Nanobody variants against a viral A-type inclusion protein from a Saprospiraceae bacterium

Target sequence: MRITLFLLISFFCSCNEKQKAAEPAQNPLYEEVMAIHDQVMPEMTTIHNLKKDLKALEKPETKDIILAQVKGLNDADEAMMTWMAAFKVPEDKTQEEAYLLLEKEKIKQVSDLMYASMESAKKMIDSLQIQNK

Starting nanobody, numbered sequentially along the chain: QVQLQESGGGLVQAGDSLRLSCAASGRPFRFYTIGWFRQAPGKEREFVAASSWGTNYADSVKGRFTISRNNAKNTVYLQMNSLKPEDTAVYYCVAGFIAAAPLVSPEEEYDYWGQGTQVTVSS

In silico complex, binder last:
């Protein structure tokens, strides 16, 4: 361990410099975009649980309507994953505001899709549980 | 392209608390599942806790350990209370890009691993 220490010590202060370039953390518009994302992200667990609950209620006569609800939940989950994977603030600062305004609109649409899919699934589960008394 | 650095390990007595920290650099930390695995001497690595769109804990630590994150600082914390000798292990911070699948414990879901920090709990 000590035998290789000089190579390691001299080398790694540089992580701090890369960290400074990673995010425009103090841009108010960036924080508005991330606030929308962060508010809805806990609902990814809700979506997972709703899919699990729907599948547990499946019978031959309800299979198609349950699959449609599960597809809606999967589409909402995938929309969020796709948005996060594609999100990258341009290095050209003159393009940053326009990019963030566009991405704010996109994340609002993802959030709306997620809430709509969850509401639809909850109504279906409530209906099926009444019929299964 | 995510680099992870653990800190906060040490030697404590049973019943004590420790707080582990994991600092990250690279892409926005909020887009990752960040978690902790541990490996006790002579044992396989085991899942401890994870944070992404929710939290998940191994049964052995539920109620005693709390994972939290600070996205502005790109840091994740593991608050470990009521420590027991069986919590003695090297603790690894791990990261994986949030997948469409739910939070899971398999170590192959995590592409990035820190160097580990030793936690020793004496009786």
């Amino acid at each position: 361990m000590r035998i290789t220490l000089f190579l390691l010590i001299s080398f790694f202060c540089s992580c701090n410099e890369k960290q400074k370039a990673a995010e425009p953390a103090q841009n108010p518009l960036y924080e508005e975009v991330m606030a929308i994302h962060d508010q809805v992200m806990p609902e990814m667990t809700t979506i997972h649980n709703l899919k699990k609950d729907l599948k547990a209620l499946e019978k031959p006569e309800t299979k198609d309507i349950i699959l449609a609800q599960v597809k809606g939940l999967n589409d909402a989950d995938e929309a969020m994953m796709t948005w996060m994977a594609a999100f990258k603030v341009p290095e050209d600062k003159t393009q940053e505001e326009a990019y963030l305004l566009l991405e704010k609109e996109k994340i609002k649409q993802v959030s709306d899709l997620m809430y709509a899919s969850m509401e639809s699934a909850k109504k279906m589960i409530d209906s099926l549980q009444i019929q299964n008394k | 392209q995510v680099q992870l650095q653990e800190s906060g390990g040490g030697l404590v007595q049973a019943g004590d608390s420790l707080r582990l920290s994991c600092a990250a650099s690279g892409r926005p930390f909020r887009f990752y599942t960040i978690g902790w695995f541990r490996q006790a001497p002579g044992k396989e690595r085991e899942f401890v806790a994870a944070s992404s769109w929710g939290t998940n804990y191994a049964d052995s630590v539920k109620g005693r350990f709390t994972i939290s994150r600070n996205n502005a600082k790109n840091t994740v914390y593991l608050q470990m209370n009521s420590l027991k000798p069986e919590d003695t292990a090297v603790y690894y911070c791990v990261a994986g890009f949030i997948a469409a699948a739910p939070l899971v414990s398999p170590e192959e879901e995590y592409d990035y691993w820190g160097q580990g920090t030793q936690v020793t709990v004496s009786s």

All structures and binding effects described here were computed, and none was measured.

The first variant combined p.Pro28Ala and p.Phe31Trp in CDR1 and was expected to be a much weaker binder than the starting design. Pro28 had only grazed the target, but Phe31 had rested against target Met34, His37, Trp83, Met84 and Phe87. The variant could not be placed reliably. Tryptophan may have been too bulky for this largely hydrophobic patch, although the two swaps were not separated.

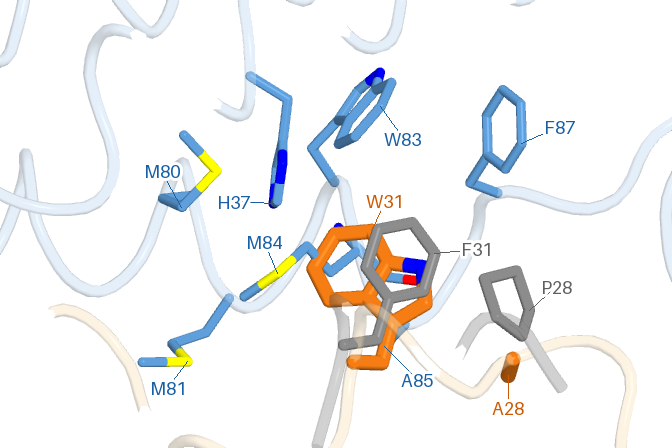
The swaps p.Phe31Trp and p.Pro28Ala laid onto the earlier pose near target His37, Trp83, Met84 and Phe87, with old side chains gray, new ones orange and target residues blue. These views use one predicted model apiece and draw its polar contacts as dashes; the text goes by what most predictions agree on, which may be fewer bonds.

With p.Gly26Val, p.Phe31Ile, p.Gly54Phe and p.Pro102Thr, the nanobody scored below the starting design. Neither glycine had made a lasting contact, while Pro102 in CDR3 had leaned on target His48. No dependable binding mode emerged. Isoleucine kept position 31 hydrophobic but lacked the flat ring, which was one possible cause among the four changes.

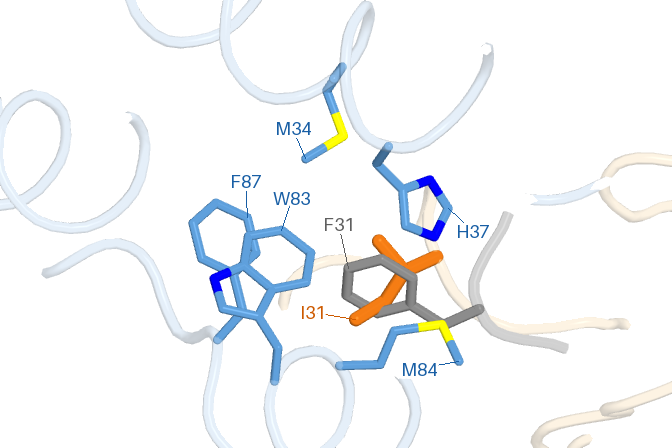
The swap p.Phe31Ile beside target Met34, His37, Trp83, Met84 and Phe87.

Together, p.Pro28Leu, p.Phe97Val and p.Ile98Phe were predicted to be very harmful. In CDR3, Phe97 had covered target Met84 and Ala85, and Ile98 had sat against Met81 and Met84. Shrinking one side chain while enlarging its neighbour may have spoiled their shared fit around Met84, but the variant's position was too uncertain to confirm this.

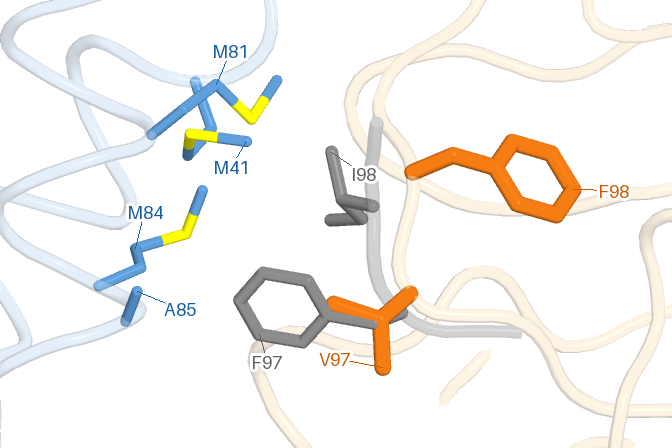
The swaps p.Ile98Phe and p.Phe97Val laid onto the earlier pose near target Met41, Met81, Met84 and Ala85.

The pair p.Pro28Asn and p.Ala99Ser scored far above the starting design. Pro28 had brushed target Glu23 and Tyr30, whereas Asn28 settled against target Phe87. Ser99 stayed at the edge of target Met81, as alanine had. The nanobody shifted, bringing its Ala100 onto Met81 and giving up a hydrogen bond from its Arg27 to the backbone of target Met84. A better seating of the loops seemed a likely explanation, though neither swap could be credited alone. This variant became the working design.

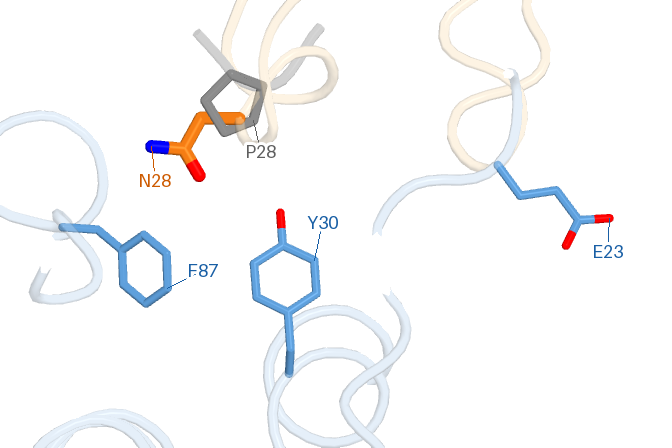
The swap p.Pro28Asn with target Glu23, Tyr30 and Phe87.

A variant carrying p.Asn28Leu, p.Phe31Thr, p.Trp53Leu and p.Ala100Gly was expected to be a far weaker binder than the working design. All four original residues had touched the target: Asn28 at Phe87, Phe31 in its hydrophobic patch, Trp53 of CDR2 at Met41, Met44 and Thr45, and Ala100 at Asp77 and Met81. Removing two aromatic side chains probably cost much of the packing surface, and no convincing complex was found.

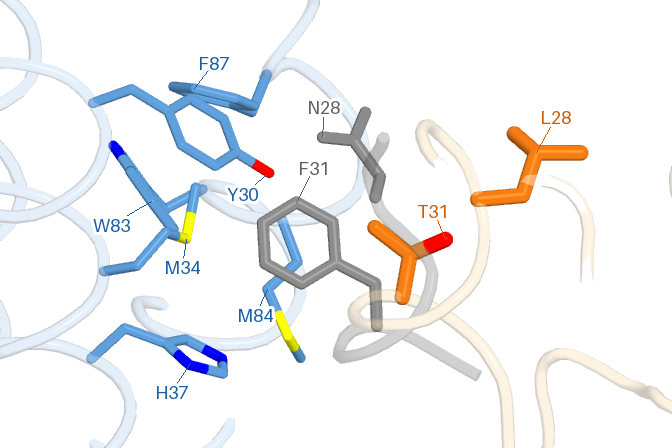
The swaps p.Phe31Thr and p.Asn28Leu laid onto the earlier pose near target Tyr30, Met34, His37, Trp83 and Phe87.

The swaps p.Gly54Ser, p.Leu103Asp and p.Glu108Asp were predicted to be helpful as a set. Ser54 lightly touched target Thr45, where glycine had made no consistent contact. Binder positions 103 and 108 stayed clear of the target before and after, and Ala100 lost its packing against target Met81. These contacts did little to explain the gain. All three swaps entered the working design.

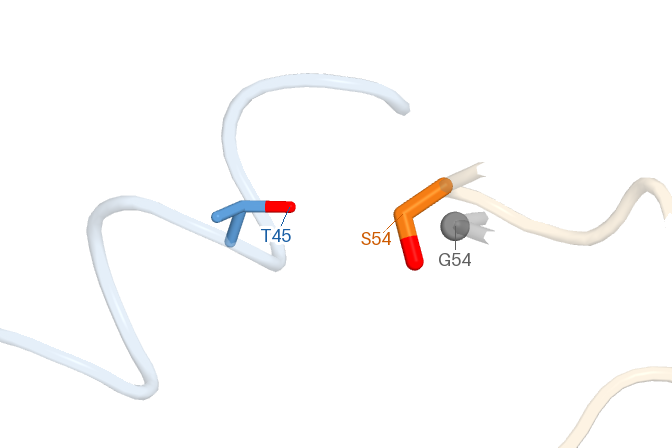
The swap p.Gly54Ser next to target Thr45.

Adding p.Tyr32Phe, p.Ile34Met, p.Gly96Ser and p.Ala101Val gave a variant that scored above the working design. None of these binder positions held a stable contact with the target in either form. The swaps may have adjusted how CDR1 and CDR3 were supported, but the contacts offered no explanation. All four were carried forward.

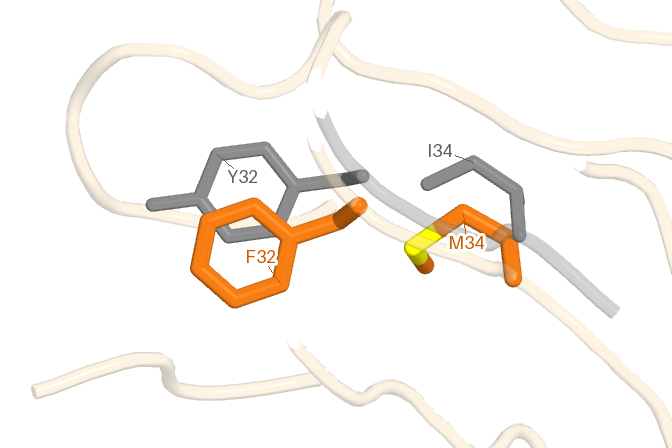
The binder swaps p.Tyr32Phe and p.Ile34Met, with no target residue close enough to be drawn.

The combination of p.Asn28Phe, p.Arg30Leu, p.Phe31Trp and p.Phe97Lys was predicted to be severely harmful. In the working design, Asn28 now formed a hydrogen bond to the backbone of target Phe87, and Arg30 lay along target Met34 while making a salt bridge with Asp38. The phenylalanine and leucine side chains could supply neither polar interaction. The variant also enlarged the ring at 31 and introduced a charge where Phe97 had met nonpolar target Met84 and Ala85. It had no reliable placement, and any of these changes could have contributed.

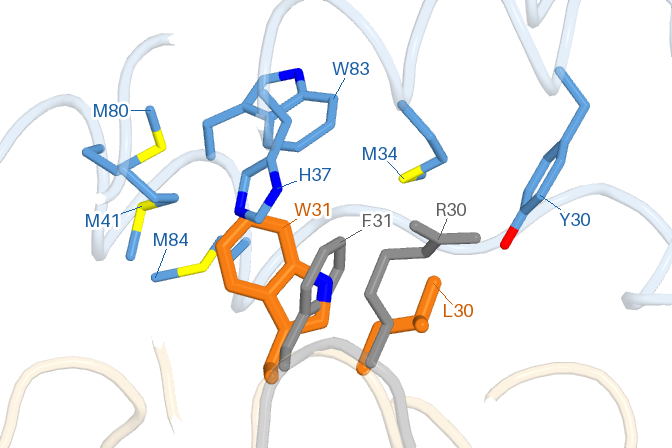
The swaps p.Phe31Trp and p.Arg30Leu laid onto the earlier pose near target Tyr30, Met34, His37, Trp83 and Met84.

Two neighbouring swaps, p.Arg30Ile and p.Phe31Leu, scored far below the working design. Isoleucine could not pair with target Asp38, and leucine offered no aromatic face to target His37, Trp83 and Phe87. The binding mode became uncertain, suggesting that hydrophobicity alone was not enough at this pair of CDR1 positions.

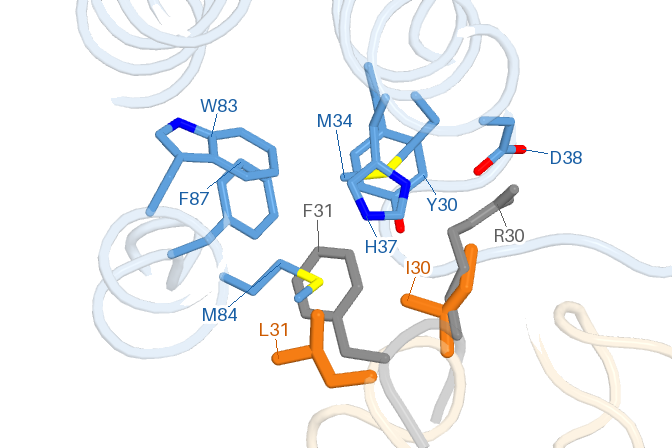
The swaps p.Phe31Leu and p.Arg30Ile laid onto the earlier pose near target Met34, His37, Asp38, Trp83 and Phe87.

With p.Arg30Phe, p.Ile98Phe and p.Pro102Ser, the nanobody was expected to be a much weaker binder. These swaps removed the charge facing target Asp38, put a ring where Ile98 now fitted against target Met41 and Met84, and replaced the proline resting on target His48. The complex could not be modelled with confidence. Phe31 was intact, so keeping that ring was evidently insufficient by itself.

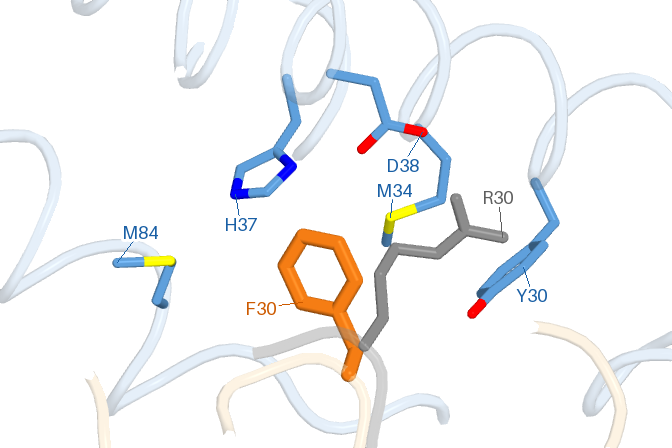
The swap p.Arg30Phe laid onto the earlier pose near target Tyr30, Met34, His37, Asp38 and Met84.

The pair p.Arg30Lys and p.Ala100Ser scored well below the working design, a large loss for two conservative changes. Ala100 had only skimmed target Met44, Asp77 and Met81, while Arg30 had held the salt bridge to Asp38. No trustworthy arrangement was found. Lysine kept the positive charge, so the site may have needed arginine's reach and its flat guanidinium group, which can donate hydrogen bonds to both oxygens of a carboxylate. A cost from the serine could not be excluded.

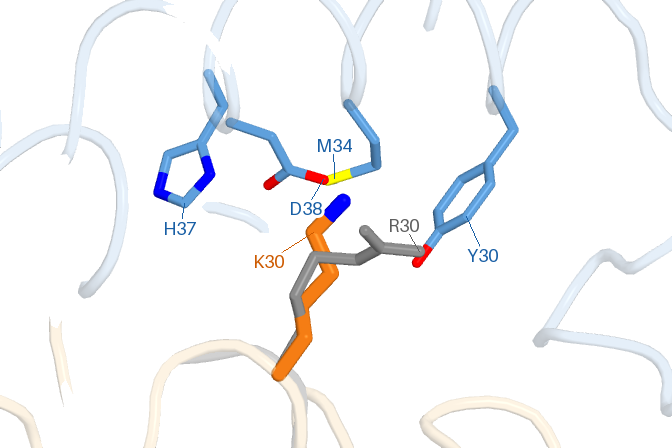
The swap p.Arg30Lys laid onto the earlier pose near target Tyr30, Met34, His37 and Asp38.

In CDR3, p.Ile98Leu and p.Ala100Arg were together predicted to be harmful. Arg100 formed salt bridges with target Asp77 and Glu78 and lay against Met81. Leu98 met target Met81, Met84 and Ala85, losing the contact isoleucine had made with Met41. The nanobody moved, and its Phe97 came off target Met84. The new charge pairs apparently did not make up for the disturbed hydrophobic fit.

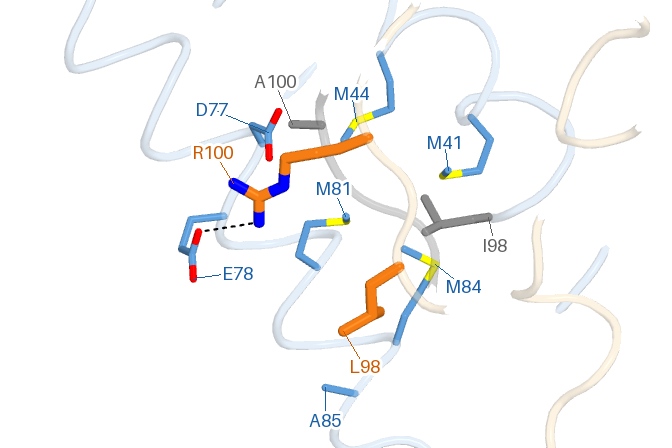
The swaps p.Ile98Leu and p.Ala100Arg with target Met41, Asp77, Glu78, Met81, Met84 and Ala85.

The variant with p.Trp53Phe and p.Ile98Pro was expected to be a weaker binder than the working design. Trp53 had lain across target Met41, Pro42 and Met44 and formed a hydrogen bond with Thr45. Phe53 still touched all of them but, lacking the indole NH, made no such bond. Pro98 kept target Met84 and lost Met41, and the binder shifted. Either the missing hydrogen bond or the reduced packing could have accounted for the decline.

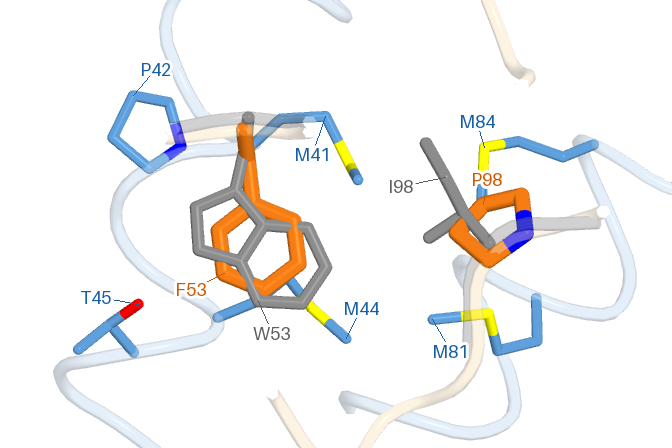
The swaps p.Trp53Phe and p.Ile98Pro with target Met41, Pro42, Met44, Thr45 and Met84.

Combining p.Phe31Ile, p.Phe97Tyr and p.Ser99Pro was predicted to be highly harmful. The variant again lacked the ring at 31, added a hydroxyl to the ring facing target Met84 and Ala85, and constrained the CDR3 backbone near target Met81. Its placement was unresolved, so the separate effects were unknown.

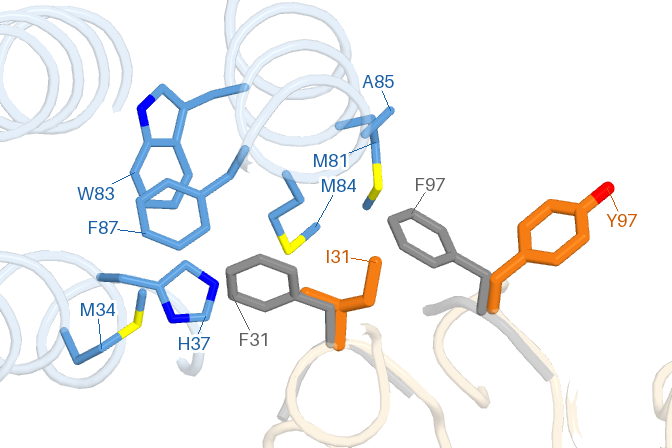
The swaps p.Phe31Ile and p.Phe97Tyr laid onto the earlier pose near target Met34, His37, Trp83, Met84, Ala85 and Phe87.

The swaps p.Trp53Met and p.Ala100His scored far below the working design. In a shifted complex, His100 gained a hydrogen bond to target Asp77 and packed against Met81. Met53 retained target Met41 and Met44 but lost Pro42 and the bond to Thr45. A flexible chain seemed a poor substitute for the broad indole, and a new polar contact from position 100 again came with a net loss.

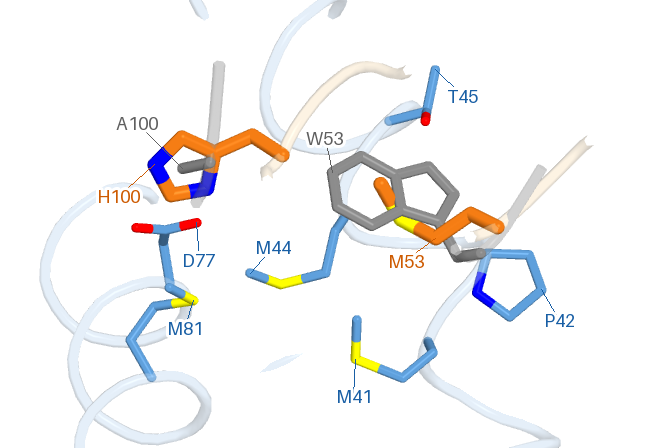
The swaps p.Trp53Met and p.Ala100His with target Met41, Pro42, Met44, Thr45, Asp77 and Met81.

Two charge reversals, p.Arg27Glu and p.Arg30Glu, were expected to make a far weaker binder. Arg27 had only brushed target Glu91, while Arg30 had engaged Met34 and Asp38. Neither glutamate held a contact, and the nanobody adopted a different orientation. Repulsion from the target's acidic residues was a plausible cause.

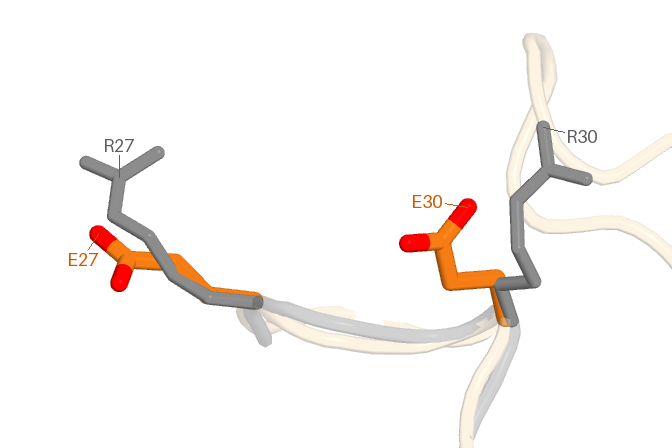
The swaps p.Arg30Glu and p.Arg27Glu, with the old binder laid onto the new pose and no target residue close enough to be drawn.

The pair p.Trp53Ala and p.Ser99Phe was predicted to be very harmful. Alanine removed nearly all of the side chain that had covered target Met41, Pro42 and Met44 and bonded to Thr45. Phenylalanine added bulk where serine had just reached target Met81. The variant found no dependable binding mode, consistent with lost packing, new crowding or both.

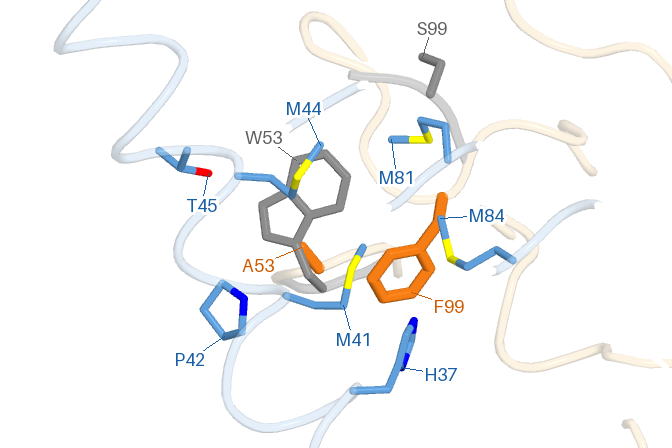
The swaps p.Trp53Ala and p.Ser99Phe laid onto the earlier pose near target Met41, Pro42, Met44, Thr45 and Met81.

The best design overall was the working design carrying p.Pro28Asn, p.Tyr32Phe, p.Ile34Met, p.Gly54Ser, p.Gly96Ser, p.Ala99Ser, p.Ala101Val, p.Leu103Asp and p.Glu108Asp. It was expected to be a much stronger binder than the start, and its interface was modelled with confidence.

Final sequence: QVQLQESGGGLVQAGDSLRLSCAASGRNFRFFTMGWFRQAPGKEREFVAASSWSTNYADSVKGRFTISRNNAKNTVYLQMNSLKPEDTAVYYCVASFISAVPDVSPEDEYDYWGQGTQVTVSS

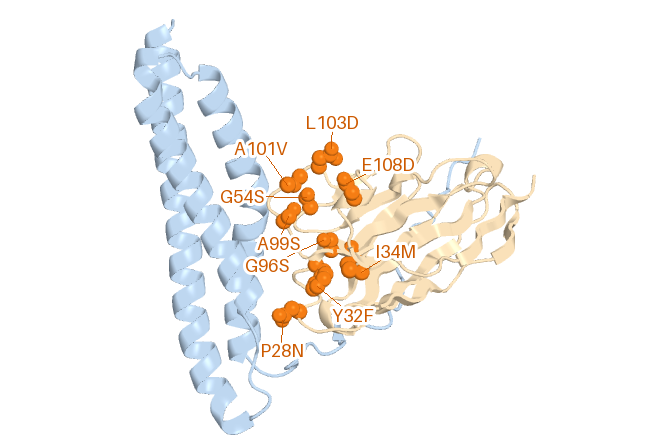
The whole final complex, with the target pale blue, the binder pale orange and side chains that differ from the start shown as orange spheres.

For this mostly helical, methionine-rich face of the target, the predictions favored close hydrophobic packing with a few well-placed polar groups. In CDR1, they favored a phenyl ring at 31 against target Met34, His37, Trp83, Met84 and Phe87, arginine at 30 to pair with target Asp38, and asparagine at 28 to reach the backbone of target Phe87. In CDR2, tryptophan at 53 both covered target Met41, Pro42 and Met44 and bonded to Thr45. In CDR3, the preferred arrangement had Phe97 on target Met84 and Ala85, the branched Ile98 on Met41 and Met84, and Pro102 on His48.

The predictions disfavored replacing Arg30, even with lysine, making binder positions 27 and 30 acidic, and substituting Phe31, Trp53, Phe97 or Ile98, even with similar residues. Large side chains at 99 or 100 also appeared only in lower-scoring variants, including those that reached target Asp77. Because swaps always came in groups, these preferences were inferences from recurring patterns. The predicted gains all came from keeping the central side chains and changing residues at the rim of the interface or away from it.